Researcher: A tyrosine stands out among the mostly small or nonpolar residues on one face of our target, an outer membrane beta-barrel protein from a Gemmatimonadota bacterium.

The target sequence is: MRTVLFAALLAATVPTLASAQGGSFETTLGGGVTIPMGNTADLYETGFHGAASIGYRALDSKVAFKLHASLHRLNQDAFTDAHANVFAAFVRADLDVSPMAYVIGGVGIVRNENQAVVSGVRFTNTNSDPAMTAGMGIRFGKNLFAEGRLMYGFGDPKSTLIPITVGLRF

The starting minibinder, 74 residues long, is: DEELEERFLELAARYVEVFAAAIEVAADDGGGDDDDDERYALASAYMVELAELLAEMIEVYLELLRREDDDDHQ

Modelled complex:
């Protein structure tokens, strides 16, 4: 249903453009664990990440639009000096489904920097892929949040990560 | 309007179901299976369905908001 998707995207952007003075900006800072899945889990252990966002919510709206960035570090145990740094940037929509709970959808890019040492020589492979994210979260107190996401890169190699983030909202 | 509110909650429940299914596909142990194209297509389909569900939930929310404005402008 392409028309429904377009209409939703257009409808979601129009109130933001029309009502800048009536809304508020939201900023978040957080971090947590990054759980690799599928083929990524064959190579890496659970890692960690930091994340930040800036977004806009029209006055009394259940929808916030965010630019979200995160940096993840995944290591392989033992003798392998393999590691991955994953930088991700998303345009997200967060939609409140109850006073505390929200769902997350977004599109963006992931940049993977994979590094390994072979015969004393360090190799670095870098690629950037289009990506989607989906998830849900909760807010508690005035400034706290926790959320879980699926971060899926559509490139080659595929990256499938589940970041779990806790943090602060301002 | 009760029918739109019921639809919003139905979509939210469906979103949770599809999200759980997407996590299961992502967590599936691919030991020995070389059919990455089929797994890739399944995961992509779930991600697209989640995006469509979110878009539909937003559409329903905006309609609920529009009807609230019209009804409460007495």
């Amino acid at each position: 249903m392409r028309t429904v998707l377009f209409a939703a995207l257009l409808a979601a952007t129009v109130p933001t453009l029309a009502s800048a003075q009536g809304g508020s900006f939201e900023t978040t800072l957080g971090g947590g664990v990054t759980i690799p899945m599928g083929n990524t889990a064959d190579l890496y252990e659970t890692g960690f990440h930091g994340a930040a966002s800036i977004g806009y919510r029209a006055l009394d709206s259940k929808v916030a639009f965010k630019l979200h960035a995160s940096l993840h570090r995944l290591n392989q145990d033992a003798f392998t000096d393999a590691h991955a740094n994953v930088f991700a940037a998303f345009v997200r929509a967060d939609l409140d489904v109850s006073p505390m709970a929200y769902v997350i959808g977004g599109v963006g890019i992931v940049r993977n920097e994979n590094q390994a040492v072979v015969s004393g020589v360090r190799f670095t492979n870098t690629n950037s892929d289009p990506a989607m994210t989906a998830g849900m979260g909760i807010r508690f107190g005035k400034n706290l949040f926790a959320e879980g996401r699926l971060m899926y890169g559509f490139g080659d190699p595929k990256s499938t990560l589940i970041p779990i983030t806790v943090g602060l909202r301002f | 309007d009760e029918e739109l509110e019921e639809r919003f909650l139905e979509l939210a429940a469906r979103y949770v179901e599809v999200f759980a299914a997407a996590i299961e596909v992502a967590a599936d142990d691919g030991g020995g299976d070389d059919d990455d194209d089929e797994r890739y297509a399944l995961a992509s389909a779930y991600m697209v369905e989640l995006a469509e569900l979110l878009a539909e939930m937003i559409e329903v929310y905006l309609e609920l908001l529009r009807r609230e404005d019209d009804d409460d402008h007495q």

Modeller: Every structure and outcome here is computed, and none has been confirmed by experiment. Each design makes one swap in the parent sequence, meaning the best binder so far.

Researcher: In the binder's second helix, Tyr61 rests against target Lys62 and Val63 and hydrogen-bonds to the Lys62 backbone. Is predicted binding impaired by Tyr61 to Val?

Modeller: Yes, impaired, and the binder has no reliable placement. Valine probably cannot reach as far, and it has no hydroxyl for that bond. Tyr61 stays.

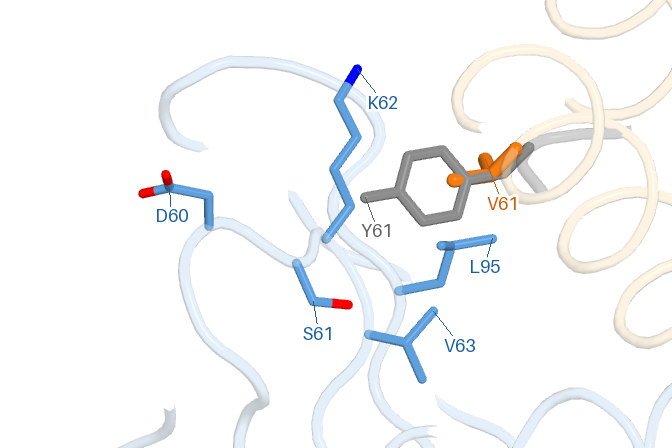
Tyr61 to Val laid onto the parent's pose, with the old side chain gray, the new one orange, and target residues including Lys62 and Val63 blue. Dashes in these pictures mark polar contacts in a single prediction; the text counts only contacts that most of the models share.

Researcher: Tyr15, in the binder's first helix, touches target Val103 and hydrogen-bonds to the backbone of Ile104 and Gly135. If we changed Tyr15 to Asn, would binding suffer?

Modeller: Yes, it is predicted to suffer, so we keep tyrosine. The binder's position becomes uncertain. Asparagine can form hydrogen bonds, but is likely too short to reach the same partners.

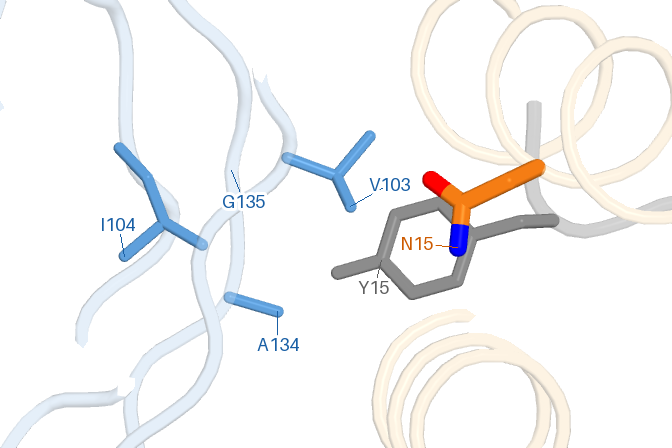
Tyr15 to Asn, beside target Val103, Ile104 and Gly135.

Researcher: Binder Ala27, in the first helix, lies against target Met37. Sort Ala27 to Ser into one of three bins: stronger binder, weaker binder, or no change.

Modeller: Essentially no change in the prediction. Serine only grazes Met37, which suggests this contact contributes little. The parent sequence stands.

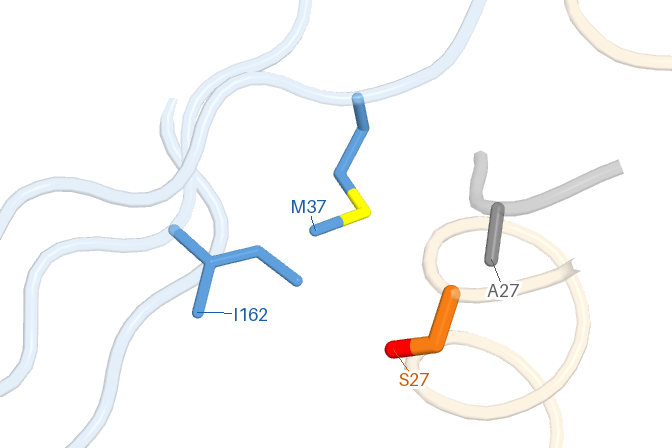
Ala27 to Ser, near target Met37 and Ile162.

Researcher: Early in that helix, binder Phe8 covers target Leu95 and Val97. Is binding impaired by Phe8 to Asn?

Modeller: Yes, modelled binding is impaired, and no dependable arrangement emerges. A small polar amide is presumably a poor substitute for a ring on this greasy patch. Phe8 remains.

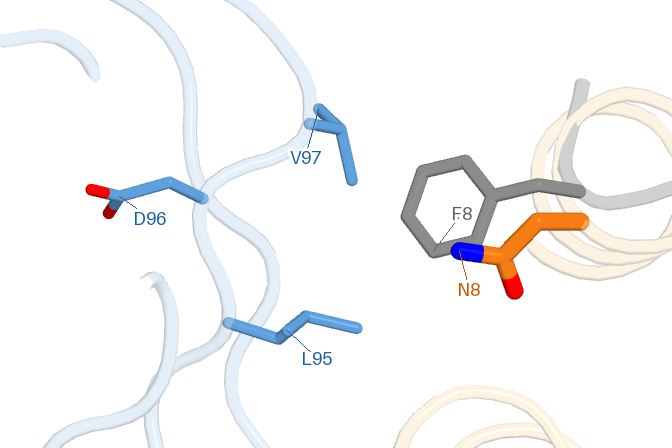
Phe8 to Asn, with target Leu95, Asp96 and Val97.

Researcher: Tyr40, in the binder's second helix, leans on target Tyr152 and Lys158. Would binding suffer with Tyr40 to His?

Modeller: No, predicted binding would actually improve. Histidine keeps the Lys158 contact and hydrogen-bonds to target Asn39 and Tyr152, with a backbone hydrogen bond to Tyr152 as well. The smaller ring, with nitrogens that can donate or accept, seems to suit this polar spot. His40 joins the parent sequence.

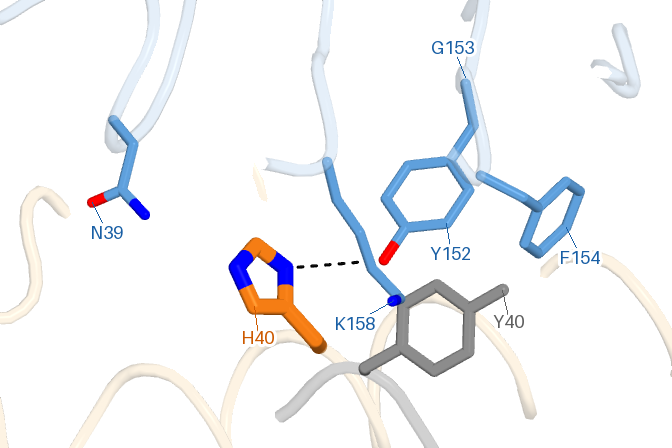
Tyr40 to His, among target Asn39, Tyr152, Phe154 and Lys158.

Researcher: A turn along, binder Ala43 also meets target Tyr152. Does Ala43 to Leu give a stronger binder, a weaker one, or no change?

Modeller: A far stronger binder, by prediction. Leucine still lies against Tyr152, and binder Ser44 gains a hydrogen bond to that tyrosine. The larger side chain may fill spare room and settle the helix against the ring. Leu43 is carried forward.

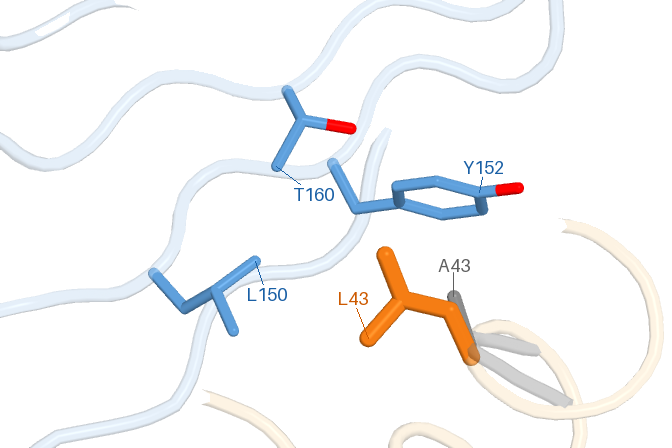
Ala43 to Leu, beside target Leu150, Tyr152 and Thr160.

Researcher: With that leucine now against target Tyr152, is binding impaired by Leu43 to Phe?

Modeller: Yes, predicted binding is severely impaired. The ring touches target Leu150 and Thr160 as well as Tyr152, but binder His40 loses its backbone hydrogen bond to Tyr152, and binder Phe19 trades target Ala134 for Leu150. Phenylalanine probably overfills a space that leucine fits, disturbing its neighbours. Leu43 stays.

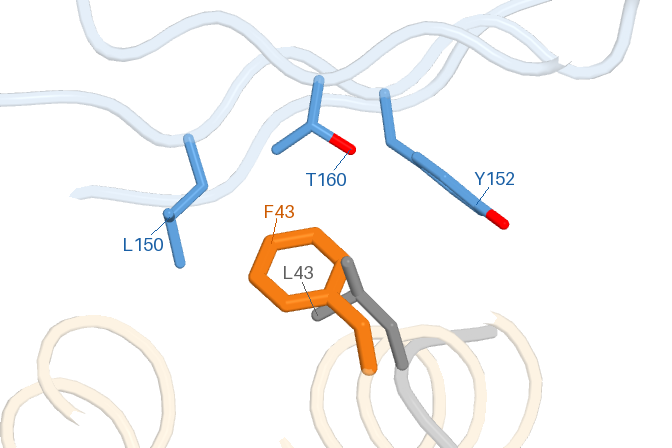
Leu43 to Phe, beside target Leu150, Tyr152 and Thr160.

Researcher: Binder Met57, in the second helix, contacts target Leu95. If we changed Met57 to Leu, would binding suffer?

Modeller: No, it is expected to hold about steady. Leucine keeps that contact, and binder Ile58 picks up target Val63. Either nonpolar side chain appears adequate, and the parent sequence retains methionine.

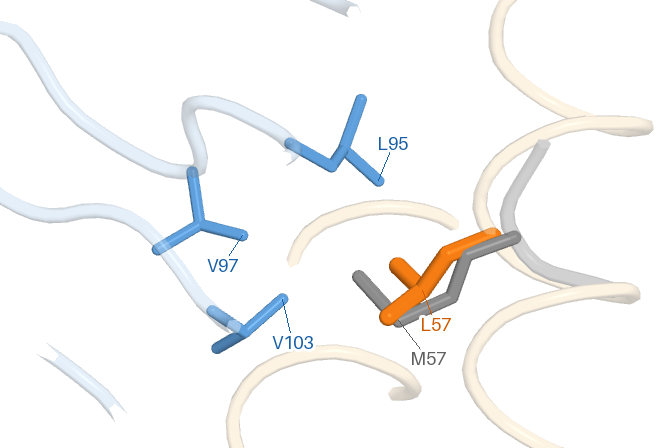
Met57 to Leu, near target Leu95, Val97 and Val103.

Researcher: Late in the first helix, binder Ala26 sits against Met37 in a target loop. Where does Ala26 to Gly fall: stronger, weaker, or unchanged?

Modeller: Weaker, as computed. Glycine only brushes target Met37 and Gly38, and binder Ala27 loses its Met37 contact. Removing the methyl group likely costs packing and may loosen the helix. We keep Ala26.

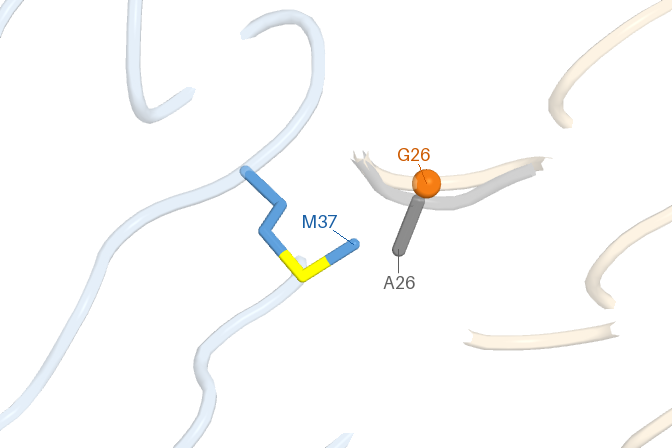
Ala26 to Gly near target Met37, with the old binder laid onto the new pose.

Researcher: Binder Ile23, a turn earlier, nestles against target Leu150 and Ile162. Is binding impaired by Ile23 to Phe?

Modeller: Yes, impaired in the prediction. Phenylalanine keeps Ile162 but exchanges Leu150 for target Met37, while binder His40 gains a hydrogen bond to target Asn39. The ring may be too bulky to sit against Leu150. Isoleucine stays.

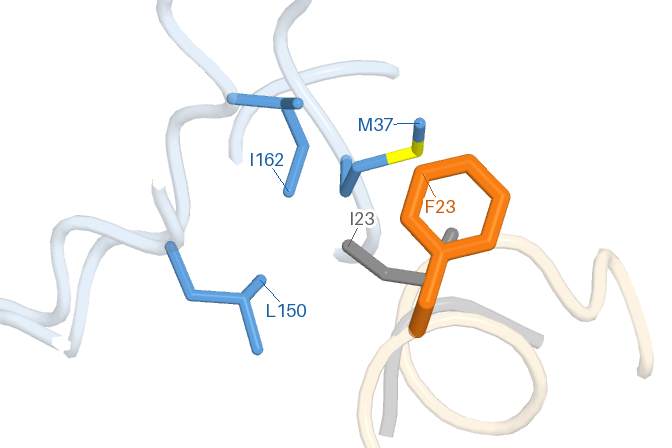
Ile23 to Phe, with target Met37, Leu150 and Ile162.

Researcher: Midway along the second helix, binder Ala51 hardly reaches target Met132. Would binding suffer with Ala51 to Asn?

Modeller: No, modelled binding would improve. Asparagine fits against target Gly105 and Met132 and hydrogen-bonds to the backbone of Gly106 and Thr133. Binder Tyr15, Val48 and Leu54 also gain contacts with target Gly135, Met132 and Ala93, respectively. Having no side chains, the glycines probably leave the backbone accessible to an amide. Asn51 enters the parent sequence.

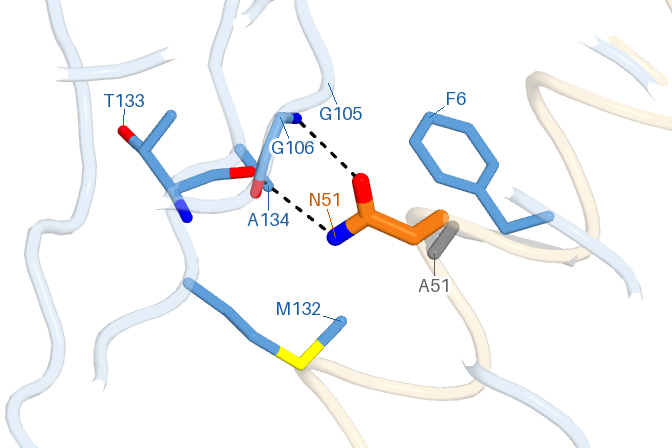
Ala51 to Asn near target Gly105, Gly106, Met132 and Thr133, with the old binder laid onto the new pose.

Researcher: On the next turn, binder Leu54 covers target Ala93, Leu95 and Gly105. Sort Leu54 to Ser: stronger, weaker, or no change.

Modeller: A much weaker binder is predicted. Serine merely skims target Leu95, Ile104 and Gly105. Binder Phe8 and Tyr15 lose their packing against target Val97 and Gly135, respectively, and the backbone bond between binder Ala26 and target Gly38 disappears. Leucine's nonpolar bulk seems to help seat the whole binder, and it stays.

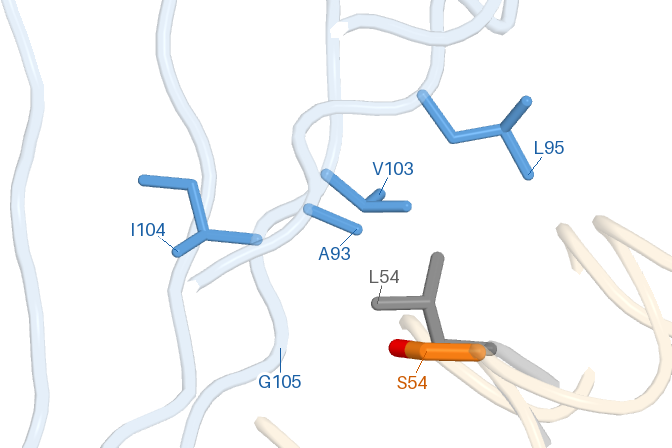
Leu54 to Ser, among target Ala93, Leu95, Ile104 and Gly105.

Researcher: Binder Leu65, late in the second helix, has no consistent contact with the target. Is binding impaired by Leu65 to Glu?

Modeller: No, predicted binding is roughly preserved. Glutamate just grazes target Asp60, while binder Leu54 gains target Ile104 and binder Ala27 loses target Met37. The position is probably too peripheral for the charge to matter much. The parent sequence is unchanged.

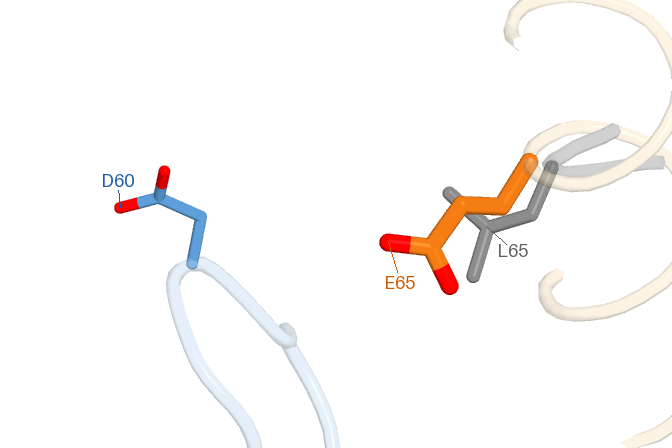
Leu65 to Glu, near target Asp60.

Researcher: Binder Ala26 now touches target Met37 and shares a backbone-to-backbone hydrogen bond with Gly38. If we changed Ala26 to Gln, would binding suffer?

Modeller: Yes, it is expected to suffer. Glutamine keeps Met37 and both touches and hydrogen-bonds to target Thr160, but the Gly38 bond is gone. Again, binder Leu54 gains target Ile104 and binder Ala27 loses target Met37. Alanine, which we retain, may offer some packing while letting the backbones approach closely.

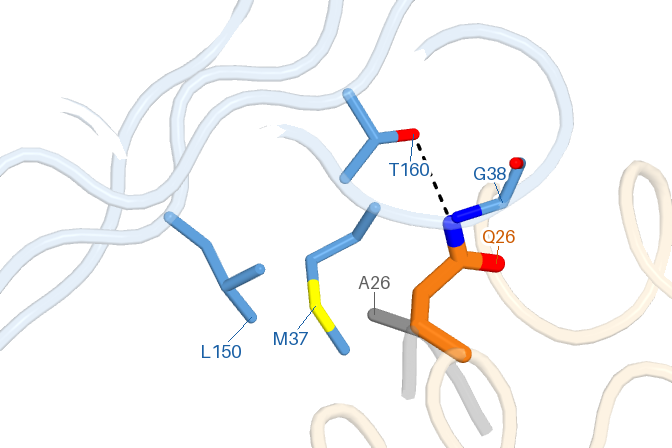
Ala26 to Gln, with target Met37, Gly38 and Thr160.

Researcher: Back at binder Ile23, against target Leu150 and Ile162, which bin takes Ile23 to Val: stronger, weaker, or no change?

Modeller: No appreciable change is predicted. Valine holds Leu150 but lets go of Ile162, and binder Ala27 loses target Met37. Taken with the phenylalanine design, this suggests Leu150 is the more useful partner. Ile23 remains.

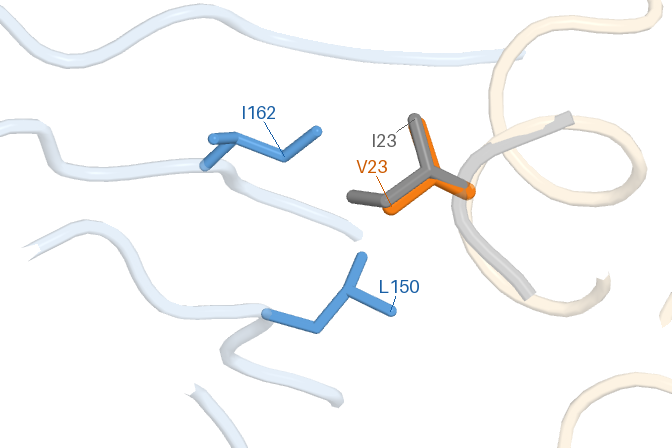
Ile23 to Val, beside target Leu150 and Ile162.

Researcher: Which design comes out best overall?

Modeller: The one combining Tyr40 to His, Ala43 to Leu and Ala51 to Asn. Its predicted binding is far better than the starting design's, and its interface is modelled with confidence.

Its sequence is: DEELEERFLELAARYVEVFAAAIEVAADDGGGDDDDDERHALLSAYMVELNELLAEMIEVYLELLRREDDDDHQ

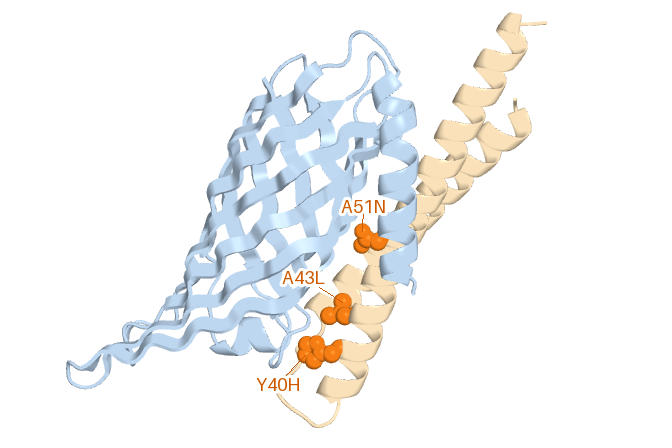
The whole final complex, with the target pale blue, the binder pale orange, and side chains that differ from the start as orange spheres.

Researcher: What does this target want from a binder?

Modeller: The predictions favor nonpolar packing across its strands, with well-placed hydrogen bonds. On the binder, that means aromatic Phe8 and nonpolar Leu54 around target Leu95, and Tyr15 and Tyr61 reaching the target backbone. Binder His40 and the medium-sized Leu43 suit target Tyr152, while binder Asn51 suits the open backbone around target Gly106. Binder Phe19 and Met47 also lie across the strands, though no swap tests them.

The predictions also favor alanine at binder position 26 and isoleucine or valine at 23, and tolerate the swaps tried at 27, 57 and 65. They argue against short replacements at 8, 15, 54 and 61, glycine or glutamine at 26, and phenylalanine at 23 or 43, where fit appears to matter more than reach.